Mutating a nanobody against a STAS domain protein

The target was a STAS domain protein from Planctomycetota.

Target sequence: MVTTTTQGAVAVLAVDAPLNAESSDALRSAVEALPRIGRPQLVIDLSGVPLIDSAGCEALLDVRDSVCDIGGACCLAGVAPLCRDILWAAGLDEGFDVFQGTKEAVASYAR

Starting nanobody, numbered sequentially along the chain: DVQLQESGGGSVQAGGSLTLSCTASGLNFRYYIMGWYRQAPGKERELIATIKPDGKPRYKDSVQGRFIITRDNTGDNTKSTVTLQMNRLKPEDTAVYYCNTRNQRTGVPTWGQGTRVTVSS

Modelled complex:
Amino acid sequence: MVTTTTQGAVAVLAVDAPLNAESSDALRSAVEALPRIGRPQLVIDLSGVPLIDSAGCEALLDVRDSVCDIGGACCLAGVAPLCRDILWAAGLDEGFDVFQGTKEAVASYAR
Amino acid sequence: DVQLQESGGGSVQAGGSLTLSCTASGLNFRYYIMGWYRQAPGKERELIATIKPDGKPRYKDSVQGRFIITRDNTGDNTKSTVTLQMNRLKPEDTAVYYCNTRNQRTGVPTWGQGTRVTVSS
Repeated sequence: MVTTTTQGAVAVLAVDAPLNAESSDALRSAVEALPRIGRPQLVIDLSGVPLIDSAGCEALLDVRDSVCDIGGACCLAGVAPLCRDILWAAGLDEGFDVFQGTKEAVASYAR
Repeated sequence: DVQLQESGGGSVQAGGSLTLSCTASGLNFRYYIMGWYRQAPGKERELIATIKPDGKPRYKDSVQGRFIITRDNTGDNTKSTVTLQMNRLKPEDTAVYYCNTRNQRTGVPTWGQGTRVTVSS
């Protein structure tokens, strides 16, 4: 459902399910479980996410806010066309950098 | 089951106006975002305007200032009418226009059958 990997200093959290109340709880738990080393650099990989509901939108904002509150950064990768439209309609697109895939998102943290 | 019925398409000269209408039934509308997509010949369907249950609209840049989306719900929230007032139409606006709803609680979309708009130069 949520898989955590690390690429250098960047944490990549991959969601492989609809982003709903259950998977949102899993996403929040994965963020809380990250090592507290420096300022977090996070990628949320949405390539396995076919749908996002209101709980999912709230979770994305909560995660971004929590990471940014401690000086880190958070971006999105791999957003499918339907999910892109959902995020746009909800106004969340303005609050995230969005990359085509995790490679590009991780590279963004290198400069 | 959600049912969508679109109307108002047709042919118009550039600079003209058309109003599209979509009647949605079978919903509790407090949970649904309504919107309009369009698909020009040879192009992918694109979302151009949405309106939240509270009446707040959002537009893509290509239609901002020319198109107006509005929403009228019945008092029992079982029917909603969504309109798209299209002003200062351009040949580039020629497309099939689709009404869309999305259940905010589930994310699940429903699509209308489409209504054709042709804008001649």

All structures and binding effects here were computed, not measured.

1. The first mutant combined R105Q and G107L, and it seemed from the prediction to bind more strongly than the starting nanobody. Both positions lie in CDR3 and had only grazed the target. L107 now rested against the target's D53 and I86, while Q105 took over from Q104 in hydrogen bonding to the target's S54. The binder's V108 also reached the target's L51, though R102 lost I86. The added nonpolar contact may have helped, and this became the parent sequence.

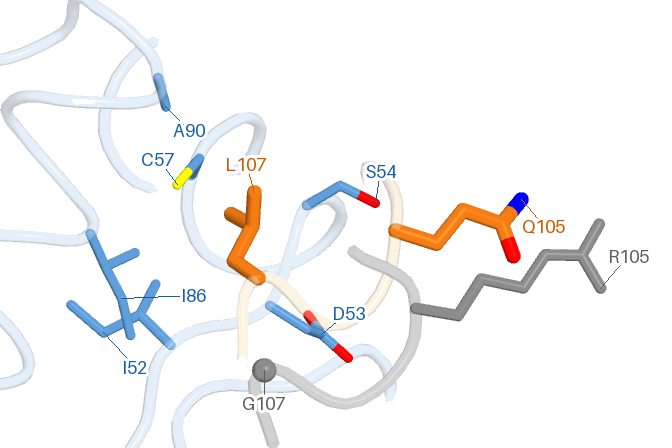
G107L and R105Q near the target's D53, S54 and I86, with old side chains in gray, new ones in orange and target residues in blue. Here and below, any dashes link polar atoms that lie close in one sampled model; the text counts only contacts that most of the models share.

2. The binder with L107G and P109L was predicted to underperform the parent sequence. Removing the side chain at 107 undid the previous contact changes: Q104 regained the target's S54 from Q105, R102 returned to I86, and V108 left L51. Also in CDR3, L109 met the target's L82 just as proline had, apparently adding nothing to compensate.

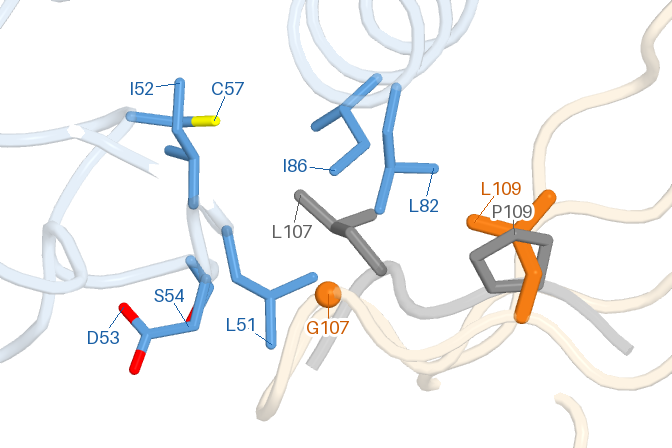
L107G and P109L beside the target's L51, D53, S54, L82 and I86.

3. With R58M and P109V engineered in, the target was expected to find the binder a far looser partner. No reliable complex emerged. In the parent sequence, R58 of CDR2 lay against the target's W88, hydrogen bonded to its backbone and formed salt bridges with D93 and E94. Methionine cannot supply those polar interactions, a plausible cause, though the valine in CDR3 may have contributed.

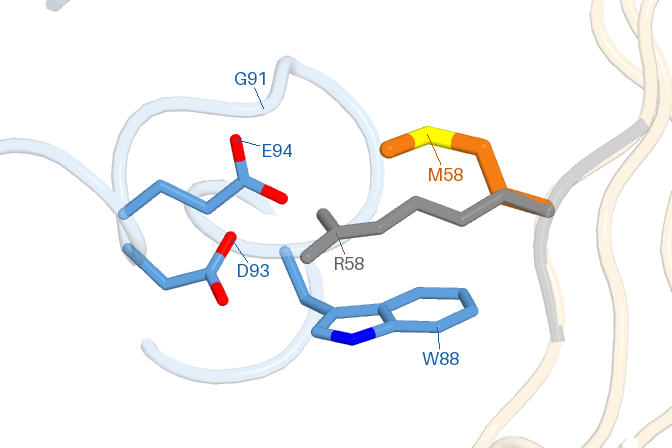
R58M, laid onto the parent sequence's pose, near the target's W88, D93 and E94.

4. The R102Y and P109L mutant appeared in the prediction to bind less strongly than the parent sequence. In CDR3, R102 had leaned on the target's A89, whereas tyrosine hydrogen bonded to the backbone of I52 and touched I86. L109 kept the target's L82. However, the binder's Q105 lost its backbone-to-backbone bond with S54 and V108 lost L51, which may have outweighed the gains.

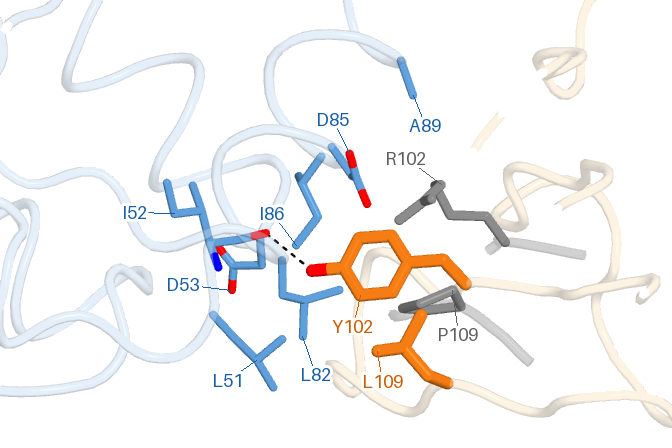
R102Y and P109L among the target's L51, I52, L82, I86 and A89.

5. The binder carrying L107M and V108L was predicted to outbind the parent sequence. M107 kept leucine's contacts with the target's D53 and I86 and added I52, while L108 stayed against the target's L51. The flexible methionine and longer leucine may have fitted this largely nonpolar patch more closely. Both CDR3 mutations went into the new parent sequence.

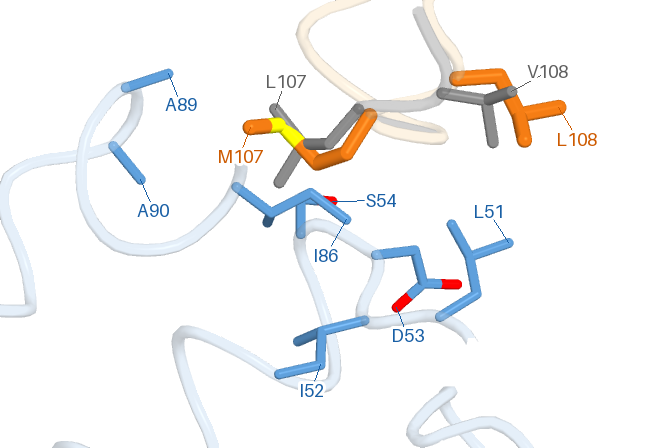
L107M and V108L beside the target's L51, I52, D53 and I86.

6. Introducing R58K, R102Y and P109H made the binder a looser partner in the prediction. K58 retained the target's W88 and D93 but not E94, perhaps because lysine's single amine spans less than arginine's broad charged group. Y102 again reached the target's I52 and I86, and H109 met L82. The whole pose shifted as well: the binder's M107 traded I86 for P18 and N20, and Q105 lost its bonds to S54.

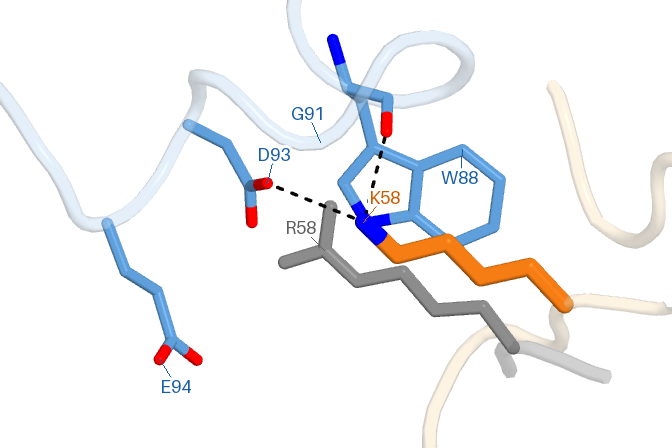
R58K next to the target's W88, D93 and E94.

7. The mutant with T50V, R58N and Y59R, all in CDR2, seemed by computation to bind less strongly than the parent sequence. V50 added the target's A89 to threonine's contact with W88, and position 59 still only skimmed W88. The short, neutral N58 touched W88 but lost the hydrogen bond and both salt bridges, the likeliest source of the decline.

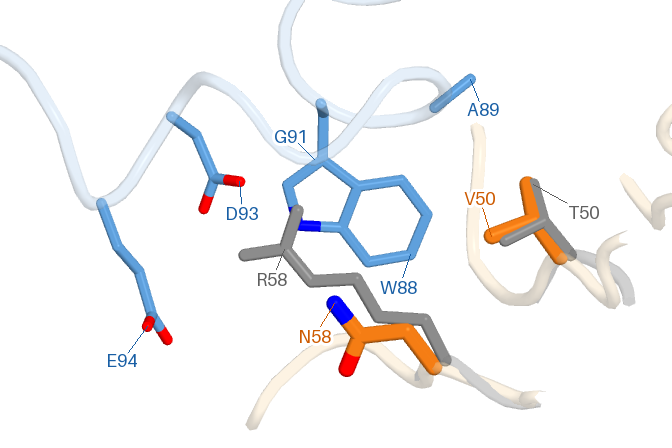
R58N and T50V by the target's W88, A89, D93 and E94.

8. The binder with R58T, T106S and L108A was predicted to underperform the parent sequence badly. It could not be placed reliably, so its contacts are unknown. Threonine at 58 has no charge to offer the target's D93 and E94, and alanine at 108 offers little surface to L51, so both ends of the interface may have suffered. The binder's T106 had made only marginal contact.

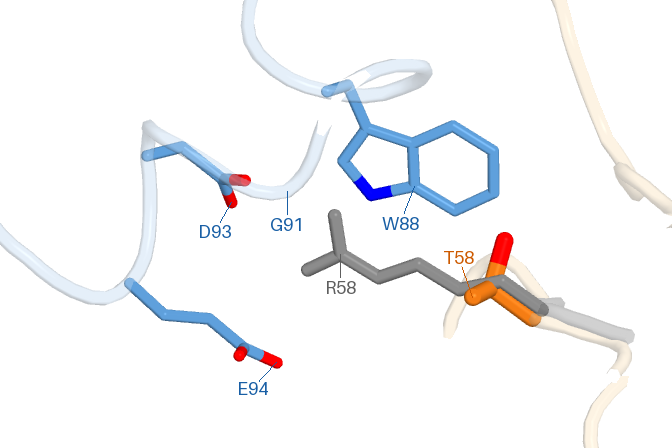
R58T, laid onto the parent sequence's pose, near the target's W88, D93 and E94.

9. Given R58K and L108P, the binder was expected to be a much looser partner for the target. Again there was no trustworthy pose. Lysine at 58 had allowed one in mutant 6, so suspicion also falls on the proline, which removes the leucine facing the target's L51 and constrains the CDR3 backbone.

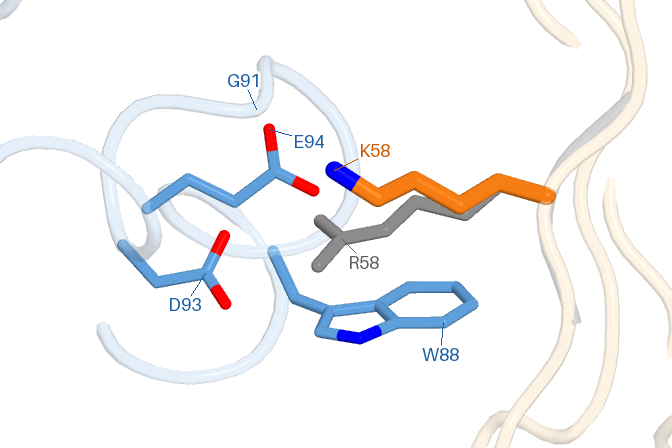
R58K, laid onto the parent sequence's pose, facing the target's W88, D93 and E94.

10. The Y59W and L108F mutant looked, in the prediction, like a weaker binder than the parent sequence. W59 remained at the fringe of the target's W88, and F108 touched the target's L51 as leucine had. The larger rings gained no new partners, and the contacts do not explain the decline.

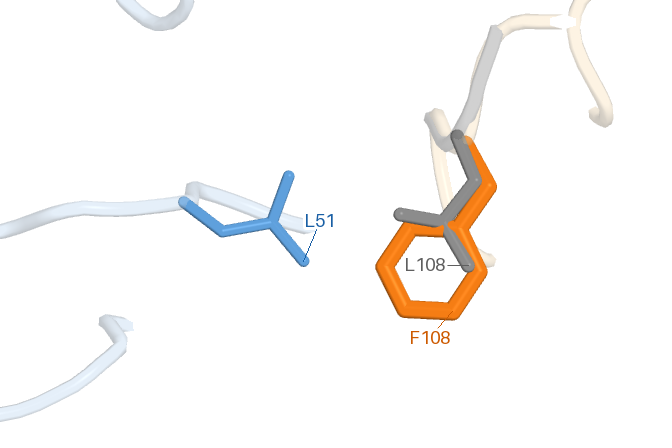
L108F beside the target's L51.

11. The binder with Y31L, M107G and L108V was predicted to fall short of the parent sequence. Position 31, in CDR1, had no lasting contact either way. The smaller G107 and V108 only brushed the target's L51 to D53 loop, and the lost nonpolar contact probably hurt. As in mutant 2, Q104 replaced Q105 at the target's S54, and R102 settled on I86.

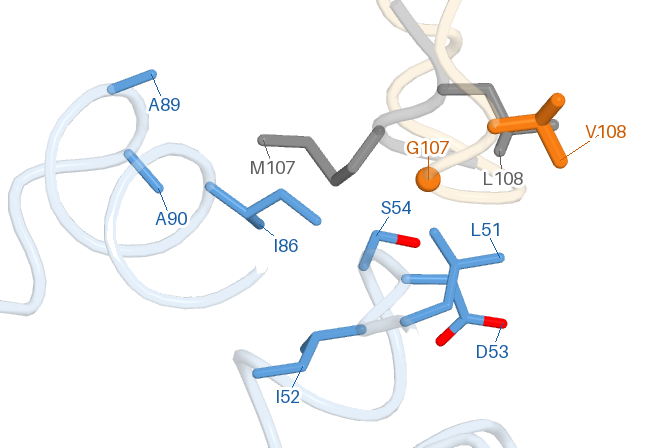
M107G and L108V near the target's L51, I52, D53 and I86.

12. With I33L and T50H built in, the target was expected to find the binder a far looser partner. L33 in CDR1 grazed the target's A89 as isoleucine had, H50 touched both W88 and A89, and the binder's Q105 lost a hydrogen bond to S54. These small changes hardly explain so large a drop, though a bulky, polar histidine may sit poorly against that nonpolar surface.

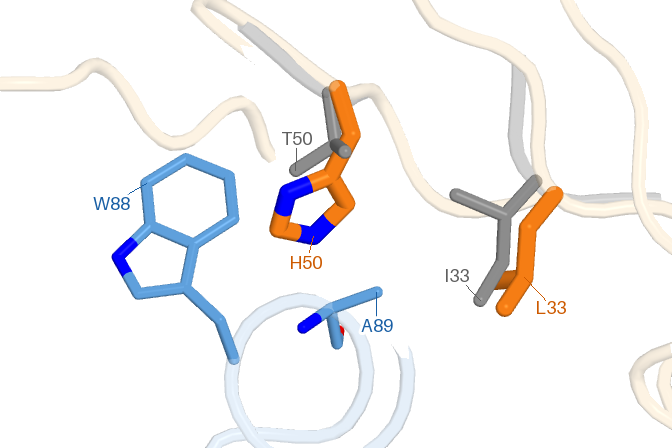
T50H and I33L by the target's W88 and A89.

13. The mutant with R102L, Q104E and L108I seemed in the prediction to bind less strongly than the parent sequence. L102 gained the target's D85 and I86, but I108 came away from L51, and E104 drifted from the edge of S54 to the edge of L51. The binder's Y37 and R58 lost close contact with D85 and E94, respectively, and Q105 lost its backbone-to-backbone bond with S54. These scattered losses may have outweighed the leucine's gain.

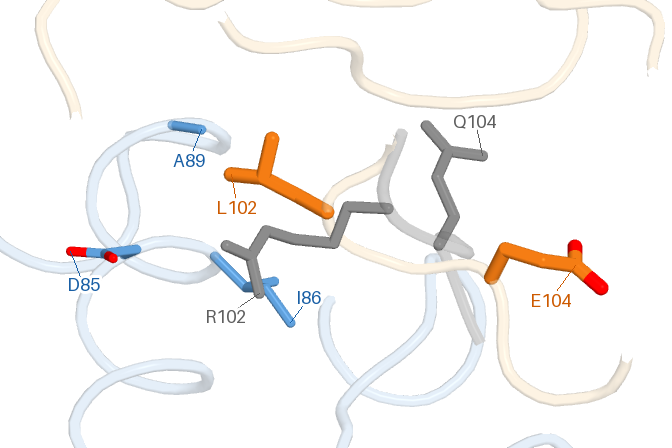
R102L and Q104E, with the old binder laid onto the new pose, near the target's D85, I86 and A89.

14. The binder with R102Y, M107G and P109L was predicted to outbind the parent sequence. Where arginine had made only glancing contact, Y102 hydrogen bonded to the backbone of the target's I52 and lay against I86. L109 spanned the target's L82 and I86, Q104 took over S54 from Q105, and I33 reached A89. G107 gave up methionine's contacts, but perhaps let the loop settle around Y102 and L109. That pair had fared worse in mutant 4, alongside L107 and V108, so its value apparently depended on its neighbors. This became the parent sequence.

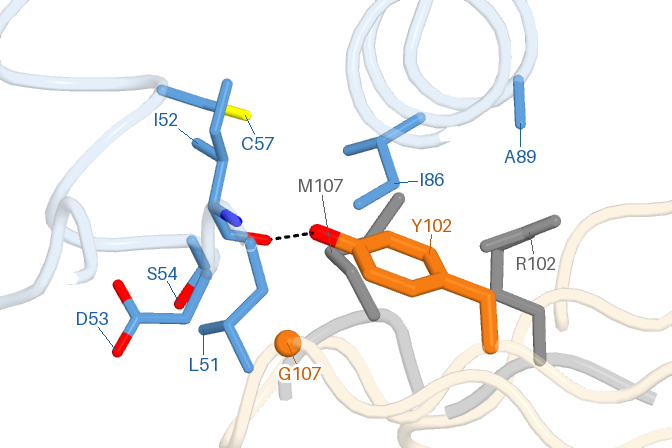
M107G and R102Y among the target's I52, D53, S54 and I86.

15. Adding I33N, R58K and Y59F was expected to make the binder a far looser partner. No dependable pose was found. The mutations put a polar residue where isoleucine had met the target's A89 and replaced the arginine that bridged D93 and E94, and either could have mattered. The binder's Y59 had been only at the margin of W88.

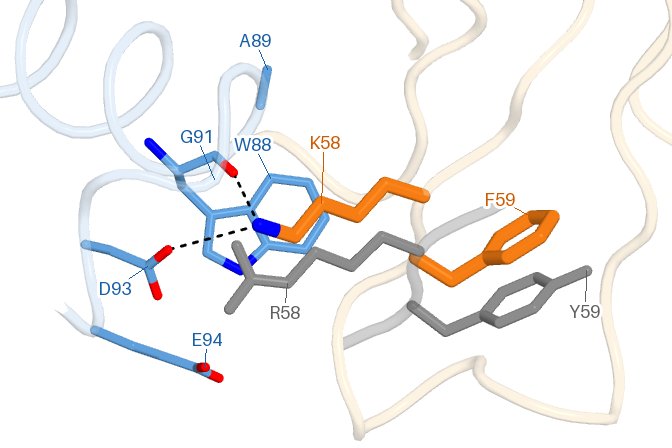
R58K and Y59F, near the target's W88, A89, D93 and E94.

16. The Y102R and L109I mutant appeared by computation to bind far less strongly than the parent sequence. R102 preserved tyrosine's contacts with the target's I52 and I86. I109 kept L82 but lost I86, and the binder's framework residue W111 lost L82. Isoleucine branches closer to the backbone and may fit this patch less well, but the reversion at 102 could share the blame.

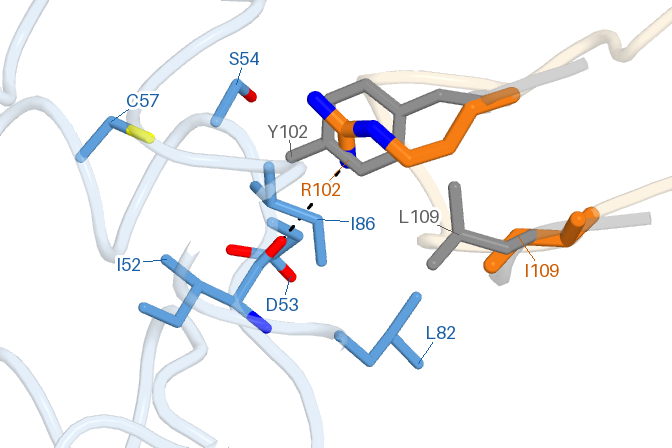
Y102R and L109I beside the target's I52, L82 and I86.

The best design was mutant 14, which carried R102Y, R105Q, V108L and P109L relative to the start. It was predicted to bind far better than the starting nanobody, with a confidently modelled interface.

Final sequence: DVQLQESGGGSVQAGGSLTLSCTASGLNFRYYIMGWYRQAPGKERELIATIKPDGKPRYKDSVQGRFIITRDNTGDNTKSTVTLQMNRLKPEDTAVYYCNTYNQQTGLLTWGQGTRVTVSS

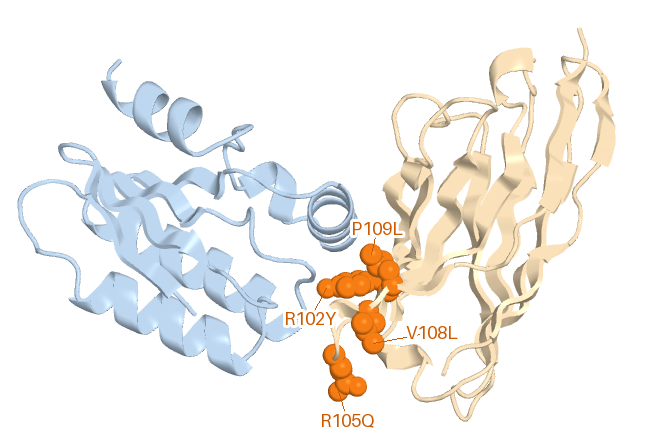
The final complex, with the target in pale blue, the binder in pale orange and side chains that differ from the start as orange spheres.

The predictions favored a binder that covers the target's helical patch of L82, D85, I86, W88 and A89, with polar contacts at either side. On one side, they favored arginine at binder position 58, reaching the target's W88 backbone, D93 and E94. Every mutant that replaced it did worse, even with lysine, although each carried other mutations too. In the middle, the binder's Y37 hydrogen bonded to D85, L47, T50 and K60 surrounded W88, and I33 met A89. Of these, only 33 and 50 were varied, and nothing improved on isoleucine and threonine.

On the other side, the predictions favored a CDR3 combination: tyrosine at 102 for the target's I52 backbone and I86, leucine at 109 for L82 and I86, glycine at 107 and leucine at 108. The binder's Q104 backbone bonded to S54, and W111 helped cover L82. With R102 and P109, leucine or methionine at 107 had been preferred instead, so these positions are best judged together. The mutations to be wary of, all seen only in combination, were any replacement of R58 or L108, histidine at 50, asparagine at 33, and Y102R paired with L109I.